Side-chain changes in an antibody Fv against Q9V1V9

The starting design was an antibody Fv modelled against the helices and adjoining loops of the protein with UniProt accession Q9V1V9. All structures and binding effects described here came from computation rather than measurement.

Target sequence: MSFVVIITGIPGVGKSTITRLALQRTKAKFKLINFGDLMFEEAVKAGLVNHRDEMRKLPLEIQRDLQMKVAKKISEMARQQPILLDTHATIKTPHGYLLGLPYEVIKTLNPNFIVIIEATPSEILGRRLRDLKRDRDVETEEQIQRHQDLNRAAAIAYAMHSNALIKIIENHEDKGLEEAVNELVEILDLAVKEYA

Starting design: VH: QVQLVQSGAEVKKPGASVKVSCETSGYTFTTYLISWVRQAPGHGLEWMGLITPHSGHTNYAQKLQGRVTMTTDTSTSTAYMELRSLRSDDTAVYYCARDRLYYYGMDVWGQGTLVTVSS VL: DIQMTQSPSSVSASVGDRVTITCRASQGISSILAWFQHKPGKAPKLLIYDASSLQSGVPSRFSGSGSGTDFTLTISSLQPEDFATYYCQQADSWPWTFGQGTRLEIK

This is the structural model for those sequences.
């Protein structure tokens, strides 16, 4: 059996902090994988790129082949230990939003959960403004909310092609990081029964 | 209908250069890689290198590094391979092929270009 | 570099025979292996990609199997037009490499 949890959230929701703390606390020994990092590793190994910024310049069909290779690799790893998969459900472009994972990739991954980390648009904007390295173009609060709405919609679309349950975890400043981490730990701890 | 048509046979002296063209048709040129493969008489297939037409990124076999240049012209859907400082052991048939690593591999090849290097 | 070793180096067989050619990688290459047929005076022809996927237009008598380091190409009922040299090739890790080839001769 396998246990795969996809975790997603738009930039500024605090996903990396929640993930790190939950992995420290869970009873299960998860392997954390970033989908894009593994894509880049495979492309370098195959001699296709030298630098990460070249990934977008690969022919679309080659990029799709890499996605499937990575998905198959993750599926194989999931037979040995539970996987927490960090990925973008959507990618903002100048002309619209691109879904990050094609349905064939989702079918191959076959996730048990898709966890969406969210926060209010004002909280997200505040966090982004404090992080100067992230920002070439500042989104408005309304644009941030639309991005979260589309991210949630993408997660629903992914769940339609798998057995995954969708869980929304809100990371509010006033209720605290602790509650969000505990909600994620409860999901991750379910993996103990699958590998016991 | 996908075709890769290569330039004709060439005879060169040691120390010269050769540039082989590979004109593609029947598909969108920038959607595949172009790989170059050669076969010397009495030998097996030898991979030489690849180029990504969209970005111009190249990767060459180590033994050819410094002597080979692969380029593309997207306006004419044509790939080029230039091998410099030719030696007698560069005598071979040179092939181009469109390439899609994980699914279709090198599925369509050019007809081959014989390059003879003799003194 | 990943070395690809084919066995046998040559084989003689009759029309209708089942022929098996093997390819061993010096390290794991997952399923990223292709088989090519090469006849004198013609360009190589892709038969099998991704270890076991049959290329369009290739007769169903050809099949591939294997993963990791050990791979096979099988021709279930040899035909006269199958006289050729067969190559395996990996594209998992740079540099990409071919096997040394297996020459198939029809009796």
């Amino acid at each position: 059996m396998s246990f795969v949890v996809i975790i997603t959230g738009i930039p500024g929701v605090g996903k990396s902090t929640i993930t790190r703390l939950a992995l420290q606390r869970t009873k299960a020994k998860f392997k954390l994988i970033n989908f894009g990092d593994l894509m880049f590793e495979e492309a370098v190994k195959a001699g296709l790129v030298n630098h990460r910024d070249e990934m977008r310049k690969l022919p679309l069909e080659i990029q799709r082949d890499l996605q499937m290779k990575v998905a198959k690799k993750i599926s194989e790893m999931a037979r040995q230990q539970p996987i927490l998969l960090d990925t973008h459900a959507t990618i903002k472009t100048p002309h619209g939003y691109l879904l990050g994972l094609p349905y064939e990739v989702i079918k191959t991954l076959n996730p048990n959960f898709i966890v969406i980390i969210e926060a209010t648009p004002s909280e997200i904007l505040g966090r982004r403004l404090r992080d100067l390295k992230r920002d070439r173009d500042v989104e408005t609060e309304e644009q941030i909310q639309r991005h979260q709405d589309l991210n949630r919609a993408a997660a629903i679309a992914y769940a339609m092609h798998s057995n995954a349950l969708i869980k929304i975890i809100e990371n509010h400043e006033d209720k605290g990081l602790e509650e969000a981490v505990n909600e994620l730990v409860e999901i991750l701890d379910l993996a103990v029964k699958e590998y016991a | 209908q996908v075709q890769l048509v290569q330039s004709g046979a060439e005879v060169k002296k040691p120390g010269a250069s050769v540039k082989v063209s590979c004109e593609t048709s029947g598909y969108t040129f920038t959607t595949y890689l172009i790989s170059w493969v050669r076969q010397a008489p009495g030998h097996g297939l030898e991979w030489m290198g690849l180029i990504t037409p969209h970005s111009g990124h190249t990767n060459y076999a180590q033994k050819l590094q410094g002597r080979v240049t692969m380029t593309t012209d997207t306006s004419t859907s044509t790939a080029y391979m230039e091998l410099r400082s030719l030696r007698s052991d560069d005598t071979a048939v040179y092939y181009c092929a469109r390439d899609r690593l994980y699914y279709y591999g090198m599925d369509v090849w050019g007809q081959g270009t014989l390059v003879t290097v003799s003194s | 570099d990943i070395q690809m070793t084919q066995s046998p180096s040559s084989v003689s067989a009759s029309v209708g025979d089942r022929v098996t050619i093997t390819c061993r990688a010096s390290q794991g290459i997952s399923s990223i292996l292709a088989w090519f047929q090469h006849k004198p005076g013609k360009a190589p022809k892709l038969l099998i990609y991704d270890a076991s996927s049959l290329q369009s237009g290739v007769p169903s008598r050809f099949s591939g199997s294997g993963s990791g380091t050990d791979f096979t190409l099988t021709i279930s009922s040899l035909q006269p037009e199958d006289f050729a040299t067969y190559y395996c090739q990996q594209a998992d890790s740079w540099p990409w490499t071919f096997g040394q080839g297996t020459r198939l001769e029809i009796k």

Residues are numbered sequentially along each chain, not by an antibody scheme. Those marked heavy or light belong to the binder, and all others to the target.

At the outset, heavy CDR-H3 lay along the target helix from E61 to K69, where heavy R100 formed a salt bridge with D65. Heavy CDR-H2 met the loop from G47 to V49 and also touched K57. Light I32 rested against K69, light D50 paired with K72, and light CDR-L3 covered the stretch from K45 to L48. Each subsequent design made one change to the incumbent, the best design up to that point.

The predicted affinity of the light I32→W variant, set against the starting design, came out ahead. In CDR-L1, isoleucine had touched only K69, whereas tryptophan lay against both K69 and K72. Lysine has a long hydrocarbon stem beneath its charge, and the broad indole ring plausibly covered these stems better. The heavy chain also shifted, giving up K57 while heavy T31 and heavy Y32 engaged E61. This design became the incumbent.

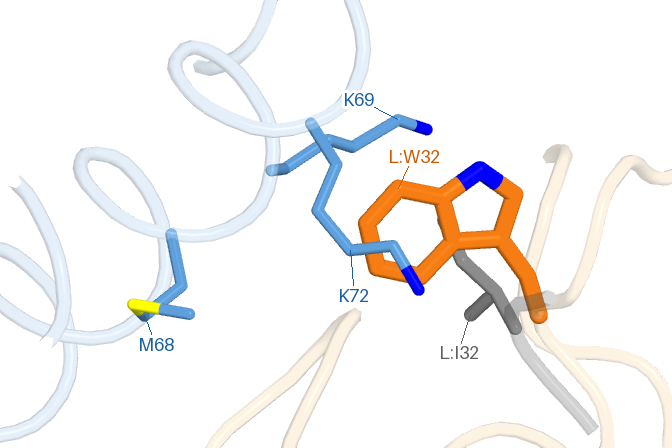
Light I32→W beside target M68, K69 and K72, with the old binder laid onto the new pose, the old side chain gray, the new one orange and target residues blue. Here and below, any dashes link polar atoms that lie close in one sampled model; a bond that most other predictions lack is treated as absent in the text.

When introduced into this binder, heavy Y104→K was predicted to impair binding. In the incumbent, this CDR-H3 tyrosine leaned on D65 and M68 and hydrogen-bonded to D65 through its backbone. Lysine made no lasting contact with the target, despite the nearby acid. The ring's flat surface apparently mattered more than the chance of a charge pair, and tyrosine stayed.

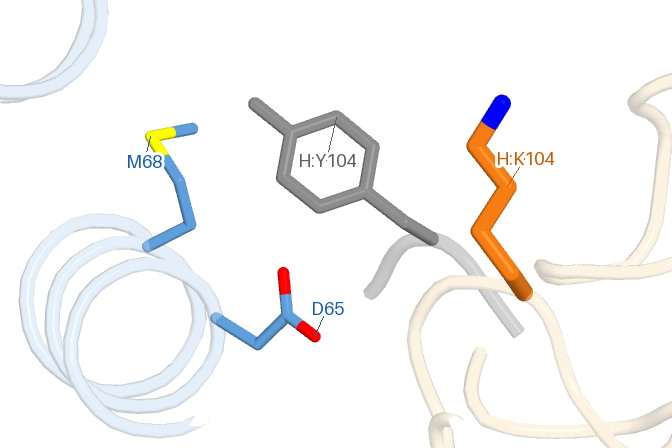
Heavy Y104→K beside target D65 and M68.

Per the model, heavy R100→K probably impaired recognition of the target. This CDR-H3 arginine now formed its salt bridge with E61, and lysine did the same. Farther along the loop, however, heavy Y103 lost K72 and heavy Y104 no longer rested against D65 and M68. Arginine may have helped position the loop in a way that charge alone could not, and it was retained.

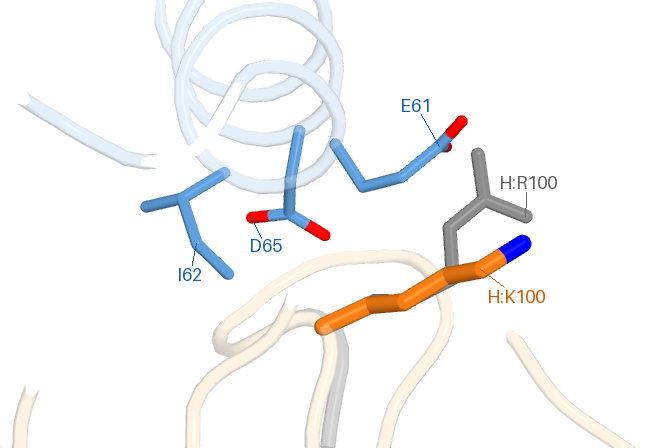
Heavy R100→K beside target E61, I62 and D65.

The heavy L50→W variant was expected to bind more strongly than the incumbent. Leucine at this CDR-H2 position had only grazed L48, while tryptophan spread across A46, G47 and L48. Alanine and glycine leave the backbone accessible, which probably suited a large, flat ring. The change was carried forward alongside light W32.

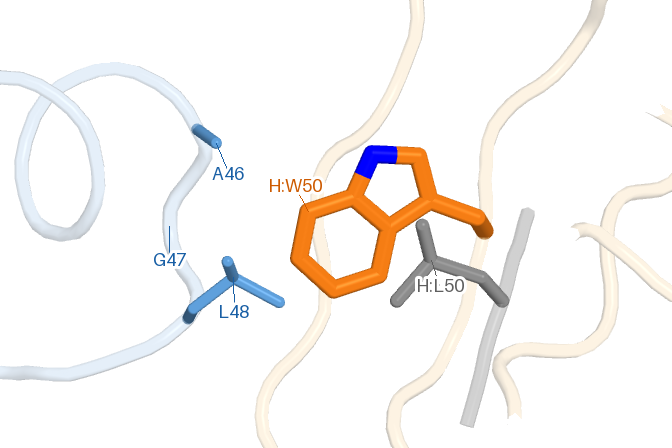
Heavy L50→W beside target A46, G47 and L48.

Under heavy W50→S, computed affinity for the target went down. Serine kept none of the tryptophan's hold on A46, G47 and L48, and heavy N59 lost its hydrogen bond to the A46 backbone. Heavy T52 and heavy H57 picked up contacts with the target loop, but these evidently did not make up for the ring. The incumbent kept its tryptophan.

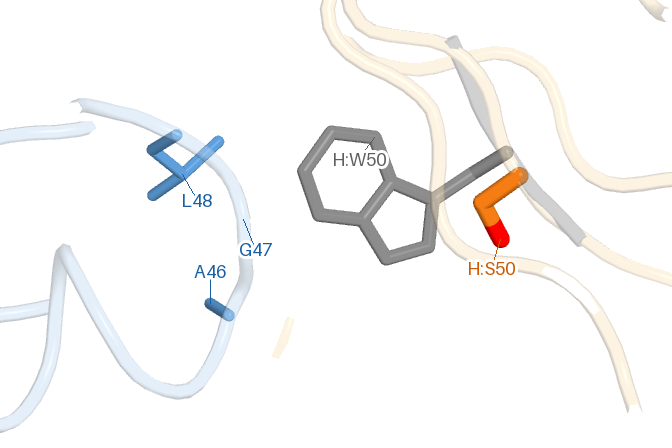
Heavy W50→S beside target A46, G47 and L48.

The modelled affinity of the heavy H54→Y variant, set against the incumbent, came out about even. Histidine in this part of CDR-H2 touched P59, and tyrosine extended the contact to L58. The wider footprint brought no clear advantage, so histidine remained.

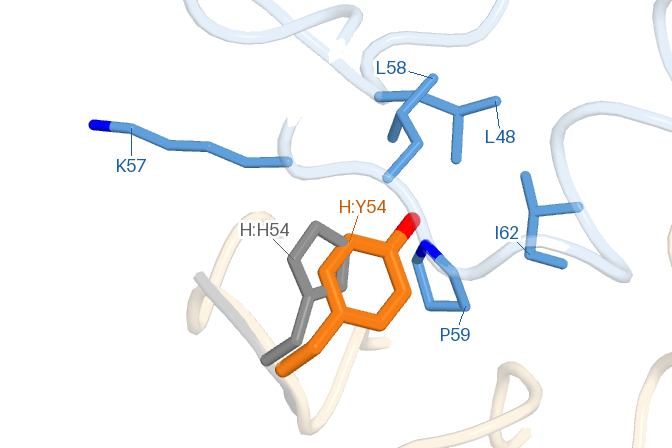
Heavy H54→Y beside target L48, K57, L58, P59 and I62.

When introduced into the incumbent, heavy H54→M impaired predicted binding. Methionine gave up the histidine's contact with P59 and found no stable partner, while heavy L101 slipped away from D65 and L66. Aromatic rings often stack well against proline, and a flexible chain may have been a poor substitute. The change was dropped.

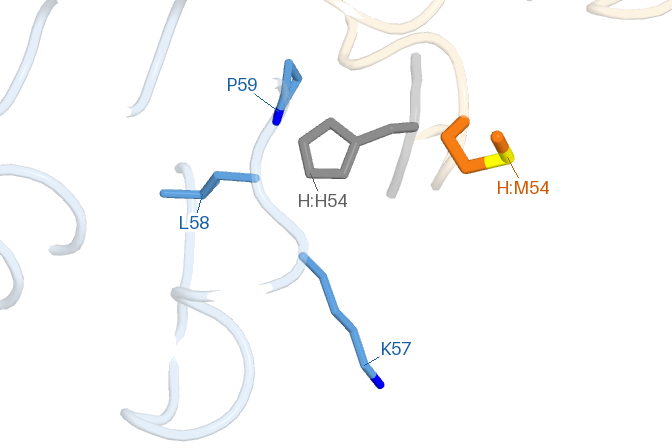
Heavy H54→M beside target K57, L58 and P59.

Per the model, heavy H54→F probably enhanced recognition of the target slightly. Phenylalanine kept P59 and added L58 and I62, and heavy H57 gained a hydrogen bond to the L48 backbone. A wholly nonpolar ring seemed to suit this hydrophobic patch a little better than histidine or tyrosine, neither of which had reached I62. This design became the incumbent.

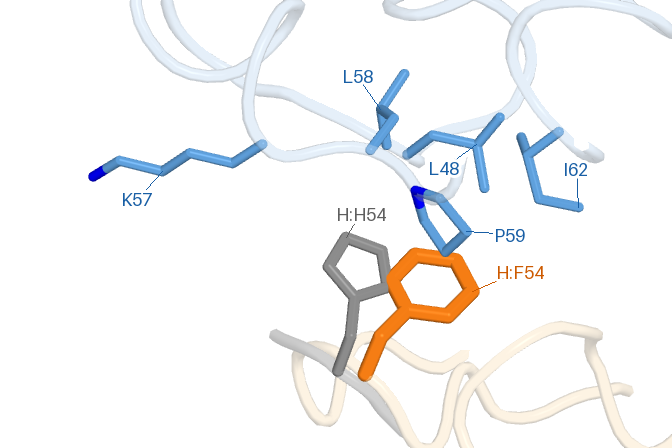
Heavy H54→F beside target L48, K57, L58, P59 and I62.

The heavy H57→Q variant was predicted to bind about as strongly as the incumbent. The CDR-H2 histidine had rested against L48 and hydrogen-bonded to its backbone, whereas glutamine merely brushed the loop from G47 to N50. Heavy W50 also lost touch with L48. The contacts did not explain why these losses cost so little, and the incumbent stood.

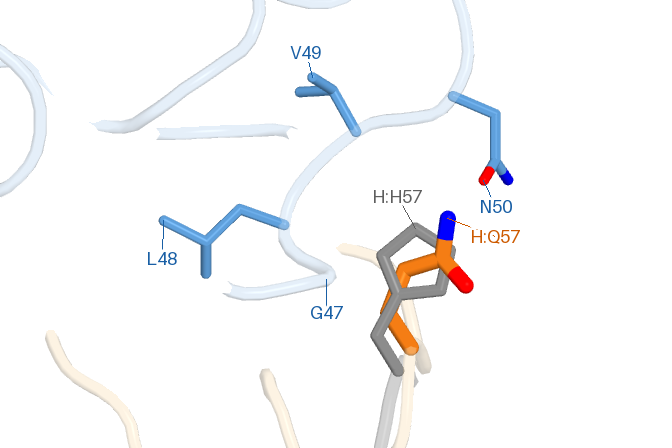
Heavy H57→Q beside target G47, L48, V49 and N50.

Under light D92→S, modelled affinity fell. This CDR-L3 aspartate, paired with K45 in the starting design, by now held K69 through both a salt bridge and a backbone hydrogen bond. Serine preserved the backbone bond but could not pair with the charge. The missing salt bridge was the likeliest cause, although some heavy-chain contacts with L48 also disappeared. Aspartate stayed.

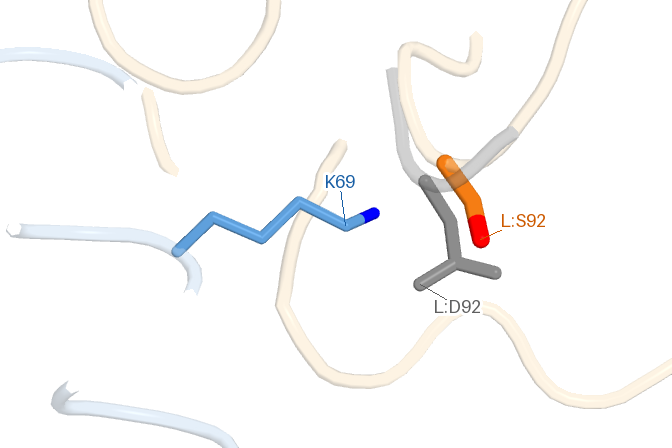
Light D92→S beside target K69.

The predicted affinity of the light W32→Q variant came out far behind that of the incumbent. Tryptophan had spanned M68, K69 and K72, but glutamine reached only K69. Across the interface, heavy Y32 lost E61 and heavy F54 lost I62. Together with the earlier comparison against isoleucine, this suggested that broad coverage of the helix anchored the binder. The tryptophan was retained.

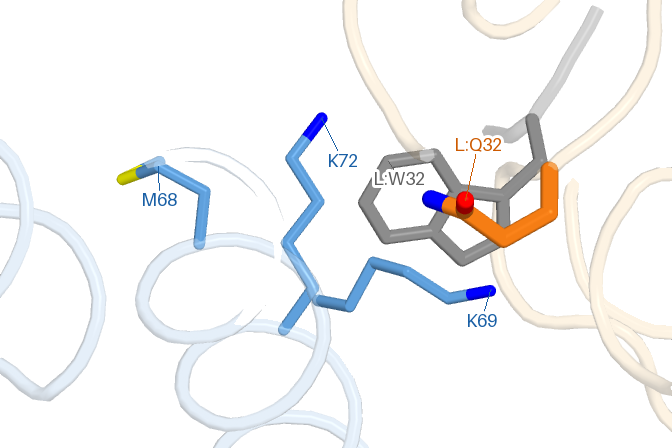
Light W32→Q beside target M68, K69 and K72.

When introduced into the incumbent, heavy H57→R slightly improved computed binding. Arginine preserved the histidine's contact with L48 and the hydrogen bond to its backbone, then added V49 and a salt bridge with E54. Its length presumably let it lie along the loop while delivering a positive charge to the acid beyond. The change was carried forward.

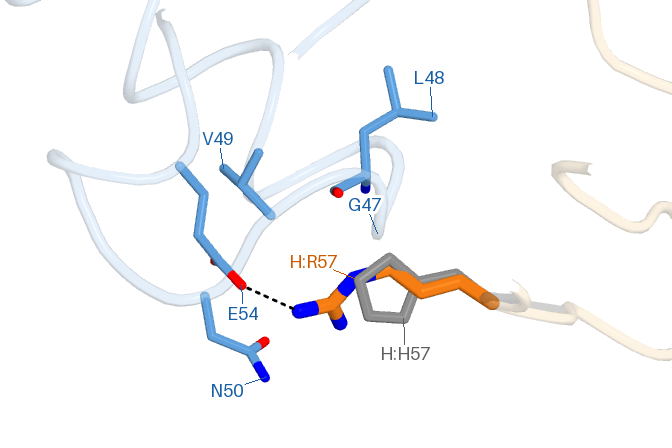
Heavy H57→R beside target G47, L48, V49, N50 and E54.

Per the model, light D92→E probably left recognition of the target intact. Glutamate reproduced both the salt bridge and the backbone hydrogen bond with K69. Read alongside the serine design, this implied that negative charge mattered more here than exact length, as might be expected with a flexible lysine for a partner. The incumbent kept aspartate.

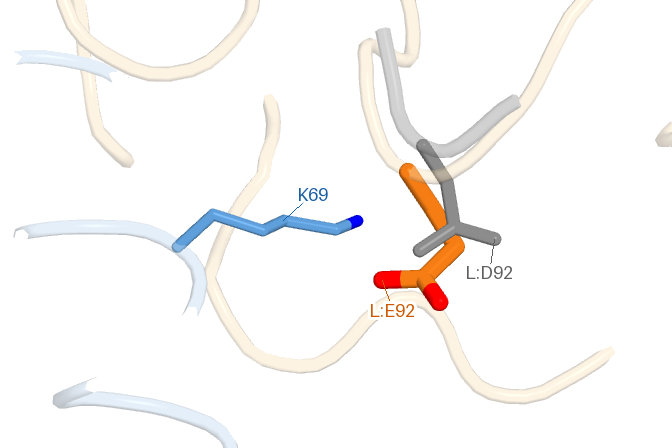
Light D92→E beside target K69.

The light W94→Y variant was expected to bind about as strongly as the incumbent. Tryptophan and tyrosine both sat against A46 from this CDR-L3 position. So small a partner apparently did not require the full indole, but the exchange offered no clear gain and was not adopted.

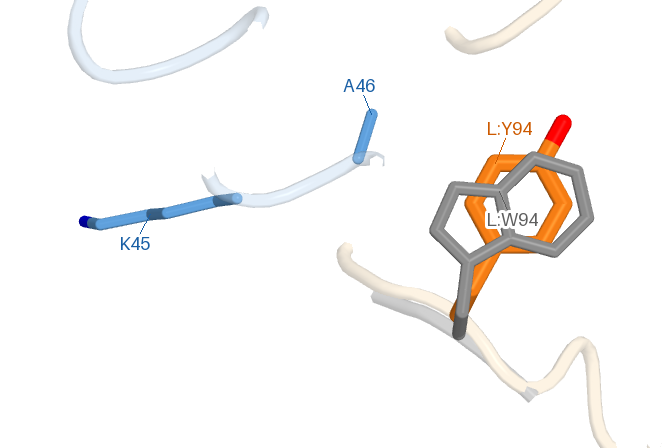
Light W94→Y beside target K45 and A46.

Under light W94→F, predicted affinity went up slightly. Phenylalanine touched A46 as tryptophan had, and the differences lay nearby: heavy W50 gained contact with G47, and heavy N59 hydrogen-bonded to the A46 backbone. A compact ring without tyrosine's hydroxyl may have let these neighbours settle against the target. This design became the incumbent.

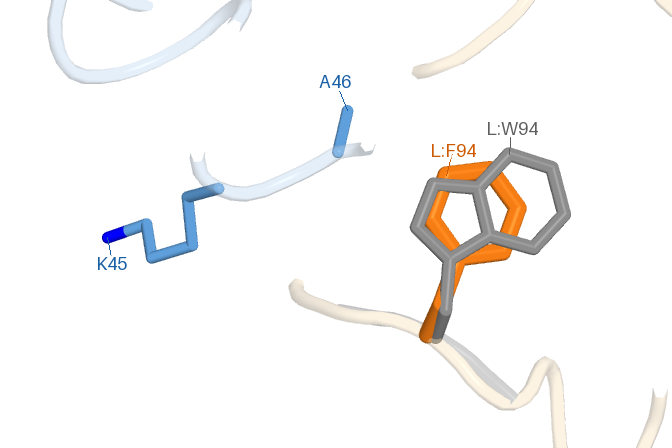
Light W94→F beside target K45 and A46.

The computed affinity of the heavy F54→M variant, set against the new incumbent, came out behind. Methionine held on to P59 but lost L58 and I62. As with the earlier methionine at this position, being nonpolar seemed insufficient without the shape and rigidity of a ring. Phenylalanine remained.

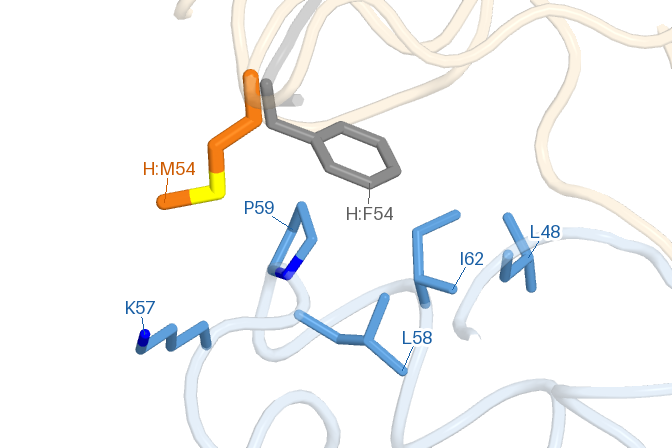
Heavy F54→M beside target L48, K57, L58, P59 and I62.

When introduced into the incumbent, heavy L33→M had no clear effect on predicted binding. The CDR-H1 leucine had contacted both L48 and I62, whereas methionine only skimmed L48, and CDR-H2 lost contacts with A46, G47 and L58. The thinner interface did not account for the even result. Leucine was kept.

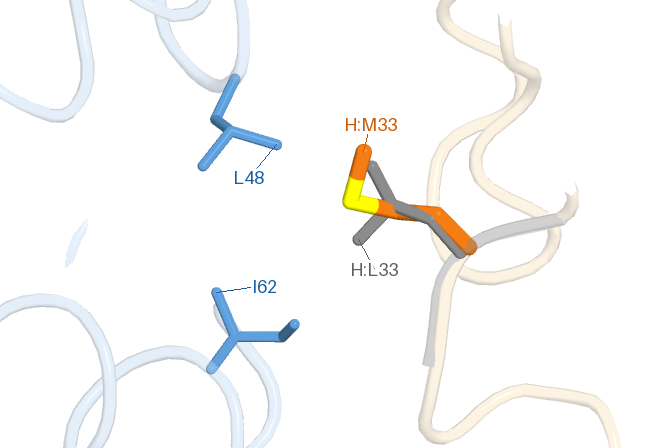
Heavy L33→M beside target L48 and I62.

The best design overall was therefore light I32→W + heavy L50→W + heavy H54→F + heavy H57→R + light W94→F. It was predicted to bind far better than the starting design, and its interface was modelled with confidence.

Final design: VH: QVQLVQSGAEVKKPGASVKVSCETSGYTFTTYLISWVRQAPGHGLEWMGWITPFSGRTNYAQKLQGRVTMTTDTSTSTAYMELRSLRSDDTAVYYCARDRLYYYGMDVWGQGTLVTVSS VL: DIQMTQSPSSVSASVGDRVTITCRASQGISSWLAWFQHKPGKAPKLLIYDASSLQSGVPSRFSGSGSGTDFTLTISSLQPEDFATYYCQQADSFPWTFGQGTRLEIK

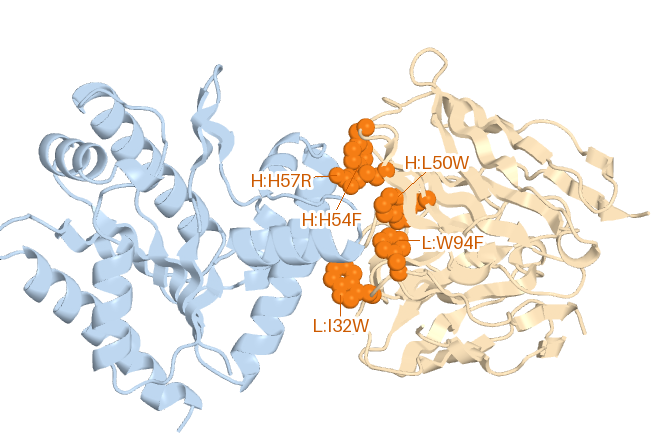
The whole final complex, with the target pale blue, the binder pale orange and the side chains that differ from the start shown as orange spheres.

The predictions chiefly favored broad aromatic surfaces at two sites: tryptophan at light 32, across M68, K69 and K72 on the target helix, and tryptophan at heavy 50, against G47 and L48 in the loop. They gave smaller advantages to phenylalanine at heavy 54, on the patch formed by L58, P59 and I62, and to phenylalanine at light 94, beside A46. Around these rings they favored complementary charges, with either acid at light 92 for K69 and, slightly, arginine at heavy 57 for E54. Heavy L101, heavy Y102 and heavy Y103 along the helix, and light D50 opposite K72, also carried the final interface, but were never varied.

The changes to avoid, by the same predictions, were smaller side chains in place of light W32 or heavy W50, methionine at heavy 54, and loss of the acid at light 92. Lysine was also disfavored in place of heavy R100 or heavy Y104, even though neither position figured among the final direct contacts. On this modelled surface, a suitable charge or a nonpolar side chain appeared to help only when its shape also fitted the site.